A binder at this site had to cover aliphatic and aromatic side chains that lay among charged residues and exposed loop backbone, without stranding polar groups away from water. The target was a LuxR C-terminal-related transcriptional regulator from Desulfovibrionaceae, possibly a single domain of the protein. All structures and binding outcomes here were estimated by computation, and none was measured.

Target sequence: MRVIASELATNISELTLTSRGKEVFELALEGKTISEISKLLCISFSGVLRHREKMLEENACHSMNELIAKYYGLFSSSSETTHCTGN

Starting minibinder, 90 residues: GPGGLRPMTKADRKYQRLFRAAVKTLKNPRKLKKMSKKELKRMLKNLKKIFIHLLKYVDGDSPKAAKARKRLIKAFKKSFKKIKAAIKAA

Folding the sequences together gives this model.
């Protein structure tokens, strides 16, 4: 199954995200800044950063773009999360 | 870097050229029709590698990085949709 060309609820289910974390992640995919996400979700700027830190840690990624790559199924979520940490 | 995107390395420019070439191929129905399912699947694998590299280039929290990330994701979603359709038709 090609990850990008389908609705891929399976790709999101392969990520470890809280309900609020998912909202933060989806807005980041839309190109929202941390300030914009803060306003849209009515949480503090530092609250957005904490959600980001939590989702990156729980998915063994070092940046949102690594998490985005995992979301689009570019790496196996079960064994290859270390590729998200690559240069 | 703060406030913007870092200067492109030679590798960054290479992957950008490869992406543009892939998009050009995907816009050519005659060329796609001539490609085997195996060749199309290889092109999909290469597109994934290009996407991973270019995501690293646009990494960061700046408004420029966020905007570039959005444009990159949009462009790759189009390309993946086209190549998936071509693989199914092959």
């Amino acid at each position: 199954m090609r990850v990008i060309a389908s609705e891929l609820a399976t790709n999101i289910s392969e990520l470890t995200l809280t309900s609020r974390g998912k909202e933060v992640f989806e807005l980041a995919l839309e190109g929202k800044t941390i300030s914009e996400i803060s306003k849209l979700l009515c949480i503090s700027f530092s609250g957005v950063l904490r959600h980001r830190e939590k989702m990156l840690e729980e998915n063994a990624c070092h940046s949102m773009n690594e998490l985005i790559a995992k979301y689009y199924g570019l790496f196996s979520s079960s064994s290859e999360t270390t590729h998200c940490t690559g240069n | 870097g703060p406030g913007g995107l870092r200067p492109m390395t030679k590798a960054d420019r290479k992957y950008q050229r490869l992406f543009r070439a892939a998009v050009k191929t995907l816009k050519n129905p005659r060329k796609l029709k001539k490609m085997s399912k195996k060749e199309l699947k290889r092109m999909l694998k290469n597109l994934k590698k290009i996407f991973i590299h270019l995501l690293k280039y646009v990494d960061g929290d700046s408004p420029k990085a966020a905007k570039a990330r959005k444009r990159l994701i949009k462009a790759f979603k189009k390309s993946f949709k086209k190549i998936k359709a071509a693989i199914k038709a092959a």

The binder initially engaged the target through helix 3, helix 4 and the loop between them. A script chose the binder mutations, and each mutant was built from and compared with the incumbent, the best design up to that point.

## Mutant 1

Thr25Ile+Val58Leu+Lys70Arg was predicted to bind worse than the starting design. Thr25 in helix 1 and Val58 in helix 3 had made no consistent target contact, while Lys70 in helix 4 had rested against target Glu30 and Gly31. The mutant could not be placed reliably, and no single mutation could be blamed.

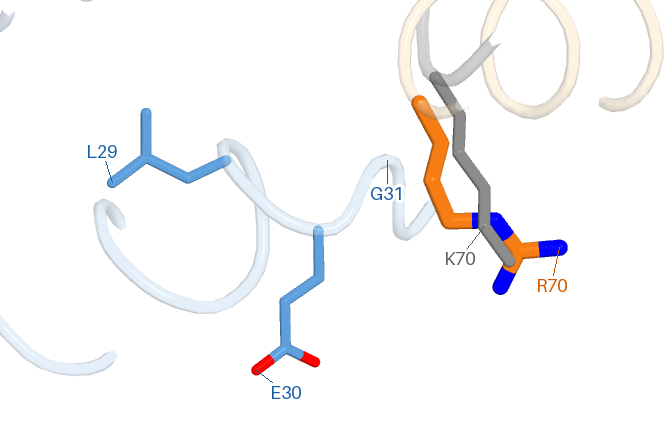
Lys70Arg near target Leu29, Glu30 and Gly31, with the old side chain gray, the new one orange and target residues blue. Throughout, dashed lines are the polar contacts of just the one model drawn; the text goes by what most predictions agree on, which may be fewer bonds.

## Mutant 2

Phe51Asp+Asp61Glu+Lys77Arg was predicted to be severely damaging, and its binding mode was uncertain. Phe51 in helix 3 had met target Tyr72 and Leu74, loop residue Asp61 had formed a salt bridge with target Arg52, and Lys77 in helix 4 had touched target Ile4 and Tyr72. A carboxylate on the hydrophobic patch was the likeliest problem, though it was not tested alone.

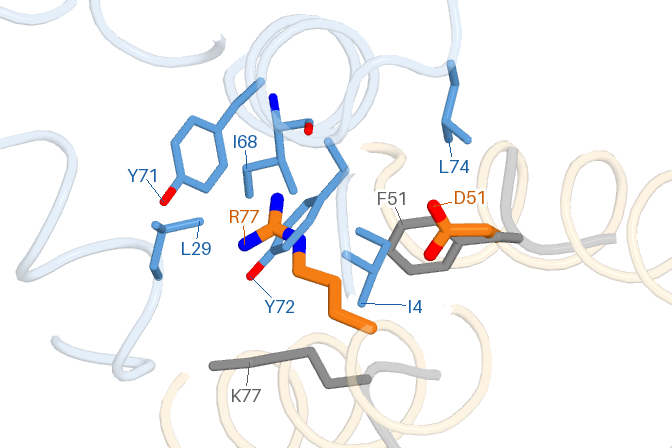
Phe51Asp+Lys77Arg laid onto the earlier pose, near target Ile4, Tyr72 and Leu74.

## Mutant 3

Ile73Phe was predicted to bind far worse. From helix 4, Ile73 had nestled among target Leu29, Ile68 and Tyr72, whereas the mutant found no convincing arrangement. Phenylalanine kept the hydrophobicity, so its larger, flat ring probably fitted this space poorly.

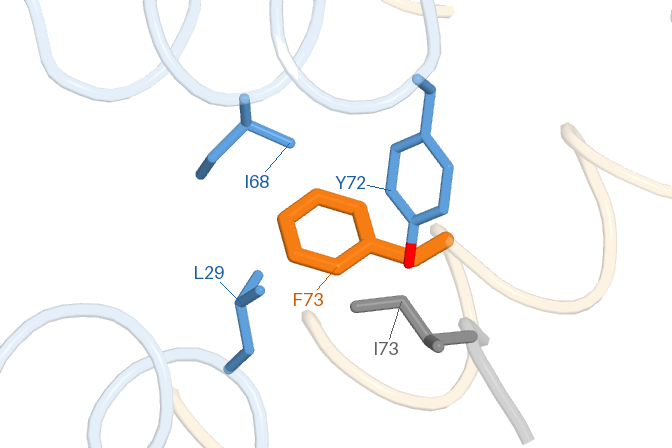
Ile73Phe beside target Leu29, Ile68 and Tyr72.

## Mutant 4

For Ala66Asp, much worse binding was predicted. The helix 4 alanine had sat against target Gly31, and with aspartate the complex became ill-defined. So close to the target's loop backbone, a carboxylate may have lacked both room and water.

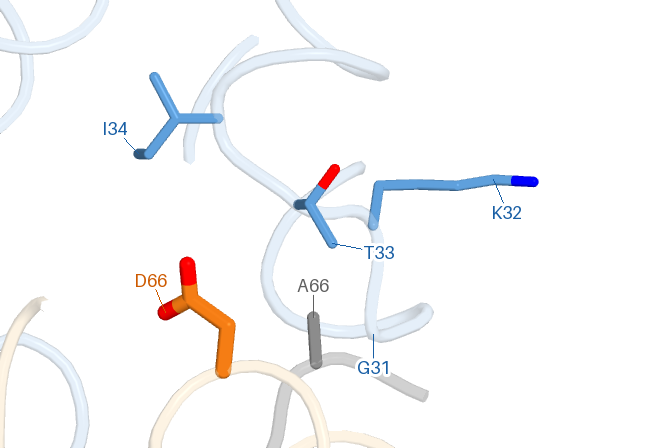
Ala66Asp beside target Gly31, Lys32, Thr33 and Ile34.

## Mutant 5

Ile73Gln was predicted to be highly damaging. No dependable arrangement replaced the isoleucine's contacts with target Leu29, Ile68 and Tyr72. An amide would be costly to bury there, and together with the phenylalanine result this suggested a need for both nonpolar character and compact shape.

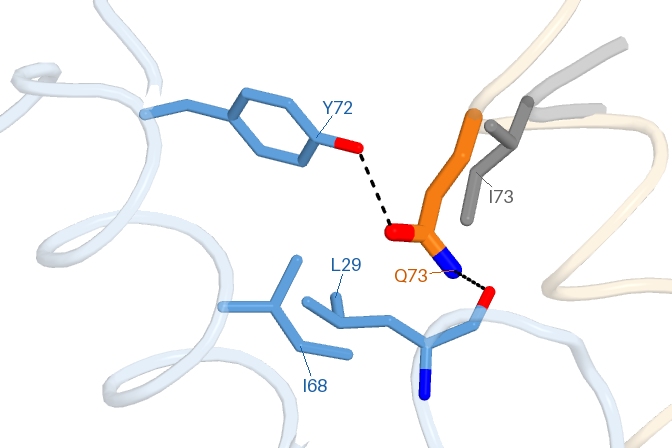
Ile73Gln among target Leu29, Ile68 and Tyr72.

## Mutant 6

Leu44Phe+Lys70Glu+Ile87Val was predicted to be tolerated, without displacing the incumbent. The binder moved, and Phe44 in helix 3 made new contact with target Phe75 and Ser76. Glu70 kept target Gly31 but lost Glu30, while position 87 in helix 4 stayed out of contact. Binder Ile52 gained target Ala69, but binder Lys48, Phe51 and Ile52 all left target Leu74. Gains and losses may have cancelled.

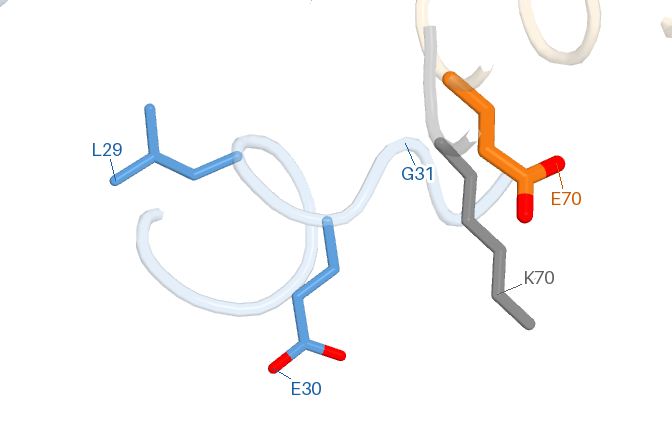
Lys70Glu near target Leu29, Glu30 and Gly31.

## Mutant 7

Ala66Pro+Ile73Ser+Lys84Arg was predicted to bind far worse, with no trustworthy placement. Within helix 4, Ala66 had touched target Gly31, Ile73 had occupied the hydrophobic cluster, and Lys84 had lacked a regular partner. Serine plausibly left that cluster underfilled and proline may have disturbed the helix, but their effects were inseparable.

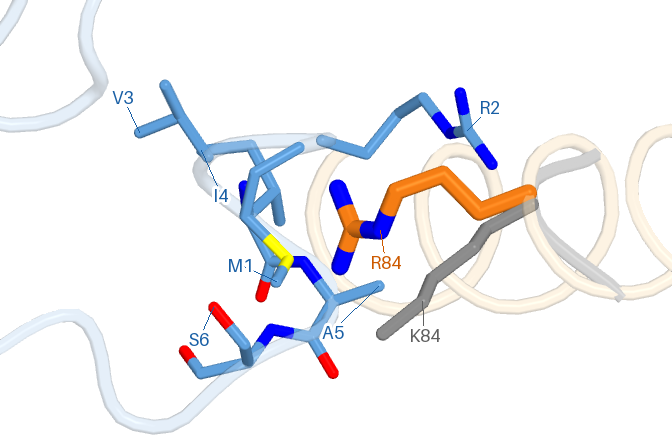
Lys84Arg laid onto the earlier pose, near target Met1 through Ser6.

## Mutant 8

Val58Ala was predicted to bind far better and became the incumbent. Valine had made no lasting target contact, but the binder now repositioned and the backbone of Ala58 hydrogen-bonded to target Asn65. Removing a branched side chain may have allowed a closer approach, or alanine's preference for helices may have steadied the end of helix 3.

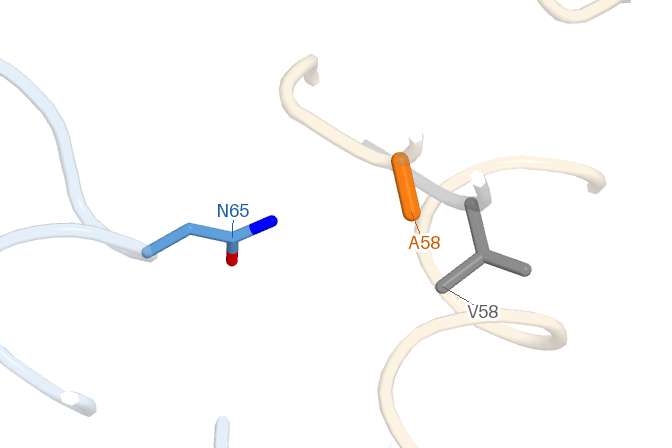
Val58Ala beside target Asn65.

## Mutant 9

Asp61Asn+Lys77Arg+Phe80Ile was predicted to be very damaging relative to the new incumbent. Asp61 had touched target Ile34 and paired with Arg52, while helix 4 residues Lys77 and Phe80 had met target Tyr72 and Leu8, respectively. The mutant's position was unresolved. Neutral asparagine could not preserve the salt bridge, although the other mutations might also have contributed.

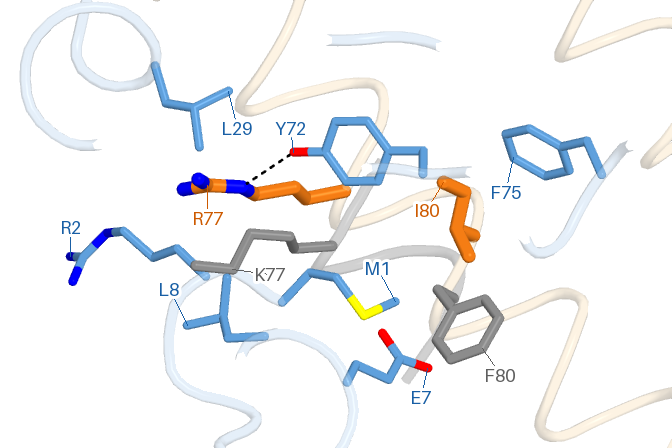
Lys77Arg+Phe80Ile near target Glu7, Leu8 and Tyr72.

## Mutant 10

With Asp59Ala, predicted binding was far worse. This loop aspartate had hydrogen-bonded to target Ser63 and lain against target Asn65, and without it no clear complex emerged. A methyl group cannot accept a hydrogen bond, so the mutation probably removed a polar anchor.

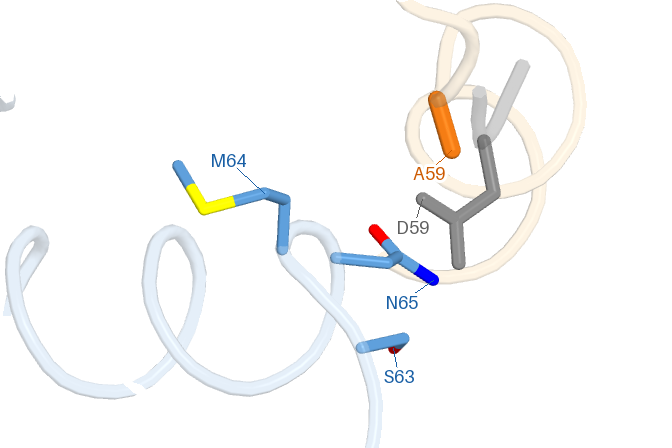
Asp59Ala beside target Ser63, Met64 and Asn65.

## Mutant 11

Arg30Lys+Lys56Ile+Lys81Arg was predicted to be advantageous, and all three mutations joined Ala58 in the incumbent. Position 30 in helix 2 and position 56 in helix 3 had no persistent target contact before or after. Position 81 in helix 4 went from grazing target Ile4 to grazing Glu7, whose charge could suit arginine.

As the binder resettled, its unchanged Arg69 in helix 4 gained hydrogen bonds to the backbone of target Ala28 and Lys32, plus contact with target Asn65. The benefit may therefore have been indirect, and it could not be assigned to one mutation.

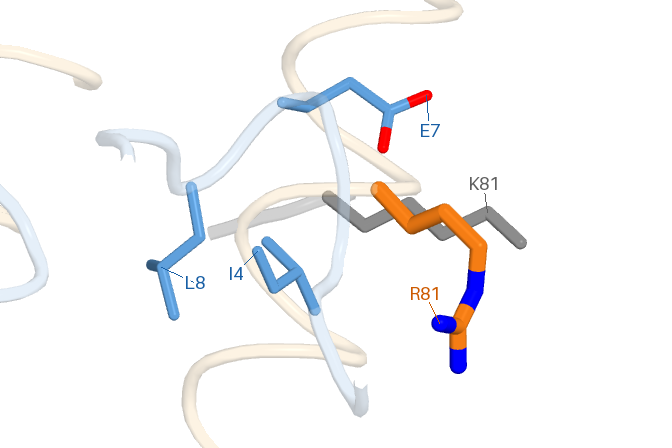
Lys81Arg near target Ile4, Glu7 and Leu8.

## Mutant 12

Leu55Trp was predicted to bind much worse. Leu55 in helix 3 had fitted against target Asn65, Ile68 and Ala69 while its backbone hydrogen-bonded to Asn65. The mutant yielded no credible complex, presumably because the indole was too bulky for this space.

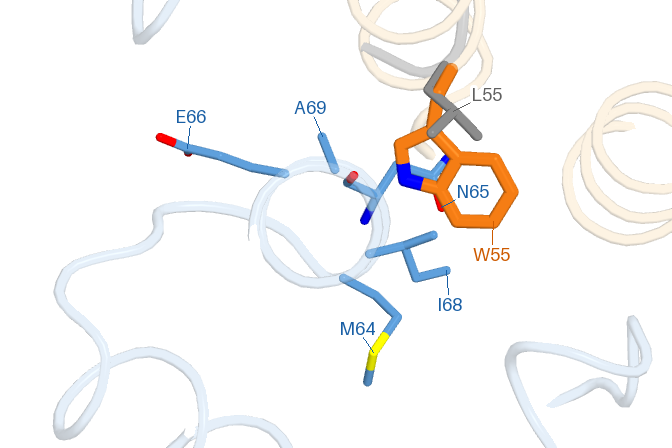
Leu55Trp laid onto the earlier pose, near target Asn65, Ile68 and Ala69.

## Mutant 13

Leu55Val was predicted to be strongly damaging. Valine retained the backbone hydrogen bond and contact with target Asn65 but lost target Ile68 and Ala69. The binder shifted, adding a hydrogen bond from its Arg69 to target Asn65 and contact between its Phe76 and target Tyr72, without compensating. Leucine apparently supplied the reach that valine lacked, without tryptophan's bulk.

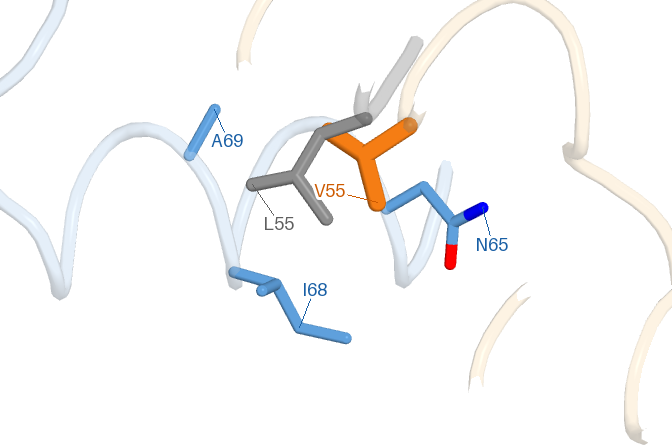
Leu55Val beside target Asn65, Ile68 and Ala69.

## Mutant 14

Ala66Gln was predicted to bind far worse. Alanine by now lay against target Thr33, and glutamine kept that contact while adding a hydrogen bond to the backbone of target Ile34. However, the binder moved and its Arg69 lost the bond to target Ala28. As with aspartate, extra size seemed unwelcome, even with a polar partner available.

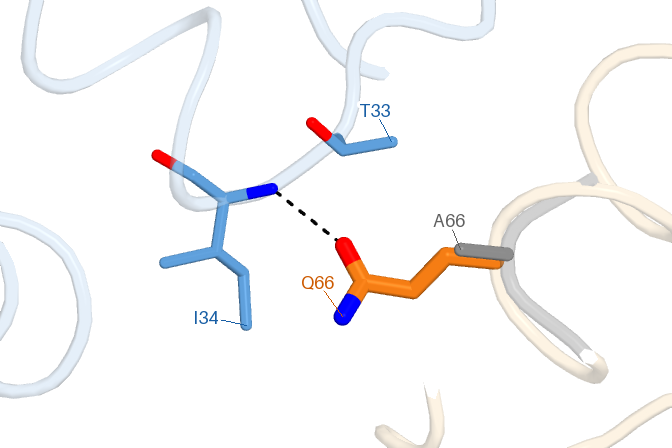
Ala66Gln near target Thr33 and Ile34, with the old binder laid onto the new pose.

## Mutant 15

Lys77His was predicted to be tolerated, leaving the incumbent in place. Lysine had only brushed target Ile4, Leu8 and Tyr72, whereas histidine engaged them more fully and hydrogen-bonded to Tyr72. Binder Arg69 meanwhile lost contact with target Asn65. The richer local contacts brought no clear predicted gain.

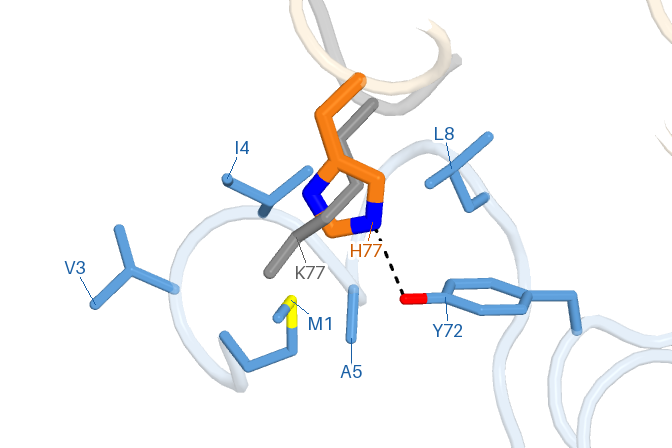
Lys77His near target Ile4, Leu8 and Tyr72.

## Mutant 16

Lys84Tyr was predicted to bind better and was carried into the incumbent. Where lysine had found no stable partner, tyrosine lay along target Ala5, Ser6 and Glu7. Its broad ring probably extended the interface onto this N-terminal loop, with a hydroxyl suited to a partly exposed edge.

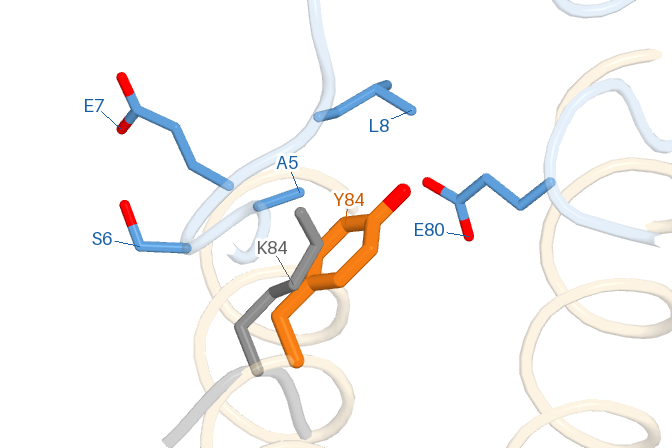
Lys84Tyr beside target Ala5, Ser6, Glu7 and Leu8.

## Mutant 17

Lys48Thr was predicted to be severely damaging. Lys48 in helix 3 had leaned on target Leu74, and the mutant could not be positioned with certainty. Threonine lacks lysine's long aliphatic stem and is less favorable in helices, but this contact alone did not readily explain so large an effect.

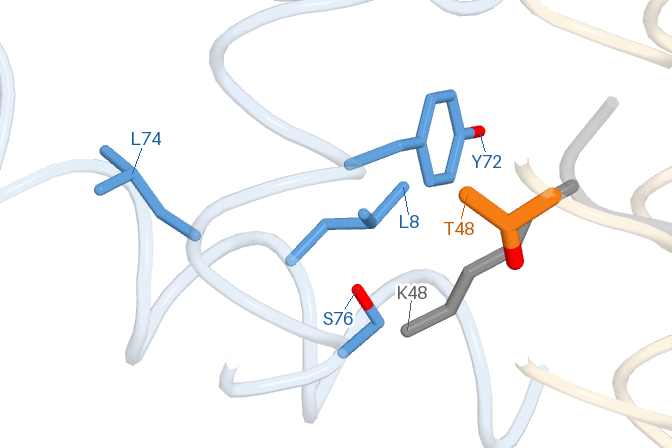
Lys48Thr near target Tyr72, Leu74 and Ser76.

## Mutant 18

Ile52Asn was predicted to bind about as well as the incumbent and was not retained. Asparagine preserved this helix 3 position's contacts with target Leu74 and Phe75, although binder Arg69 lost contact with target Asn65. The position may have been exposed enough for an amide to stay hydrated.

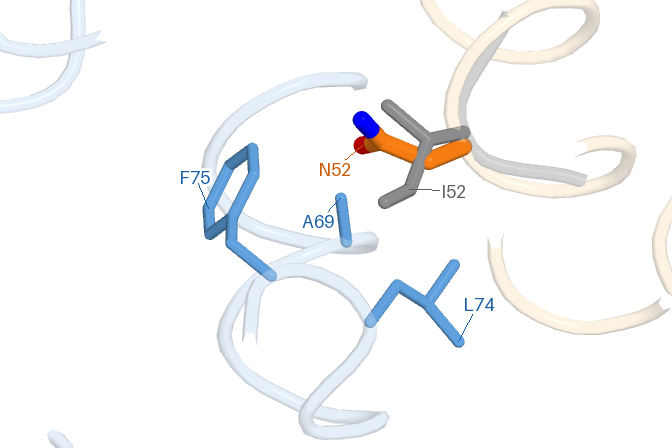
Ile52Asn beside target Ala69, Leu74 and Phe75.

## Mutant 19

For Leu55Val+Ala58Phe+Tyr84Arg, far worse binding was predicted, with no well-defined complex. Leu55 had contacted target Asn65 and Ala69, the backbones of Leu55 and Ala58 had bonded to Asn65, and Tyr84 had covered target Ala5 through Glu7. Valine had already been predicted to be damaging alone. Crowding at 58 and loss of the ring at 84 may have added to the harm.

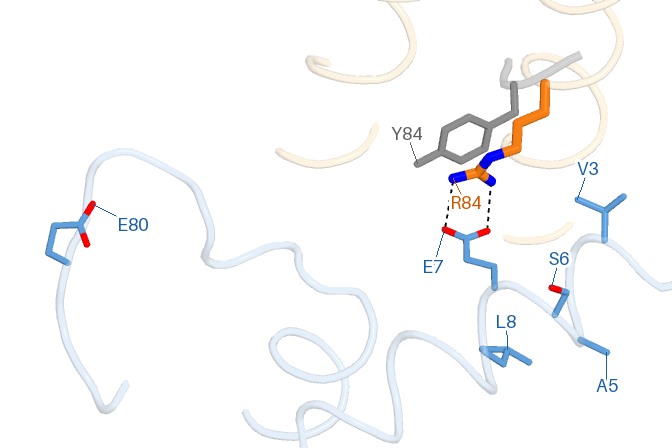
Tyr84Arg near target Ala5, Ser6, Glu7 and Leu8.

## What the predictions favored

The best design was mutant 16, carrying Arg30Lys+Lys56Ile+Val58Ala+Lys81Arg+Lys84Tyr. It was predicted to bind far better than the start, with a confidently modelled interface in which binder Ile56 also touched target Glu66.

Final sequence: GPGGLRPMTKADRKYQRLFRAAVKTLKNPKKLKKMSKKELKRMLKNLKKIFIHLLIYADGDSPKAAKARKRLIKAFKKSFRKIYAAIKAA

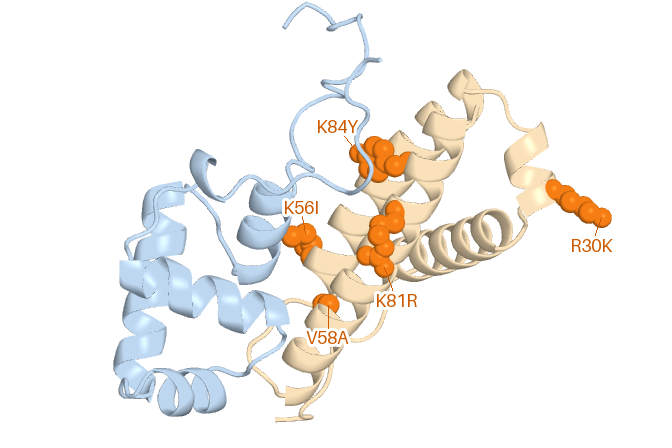
The final complex, with the target pale blue, the binder pale orange and side chains that differ from the start as orange spheres.

The predictions favored closely fitted aliphatic side chains at the center: binder Leu55 against target Asn65 and Ala69, and binder Ile73 among target Leu29, Ile68 and Tyr72. Binder Phe51 and Phe80 added aromatic contacts around target Leu8, though neither was varied alone. Small residues were preferred at binder positions 58 and 66.

The favored polar framework joined binder Asp59 to target Ser63 and Asn65, binder Asp61 to target Arg52, and binder Arg69 to the backbone of target Ala28 and Lys32. Of these binder residues, only Asp59 was tested alone. Toward the edges, the predictions favored binder Lys48 by target Leu74 and binder Tyr84 along the target's N-terminal loop, while tolerating asparagine at 52 and histidine at 77.

They argued against enlarging or shortening Leu55, placing a ring or polar group at 73, adding bulk at 66, shortening Lys48 to threonine, or removing the carboxylate at 59.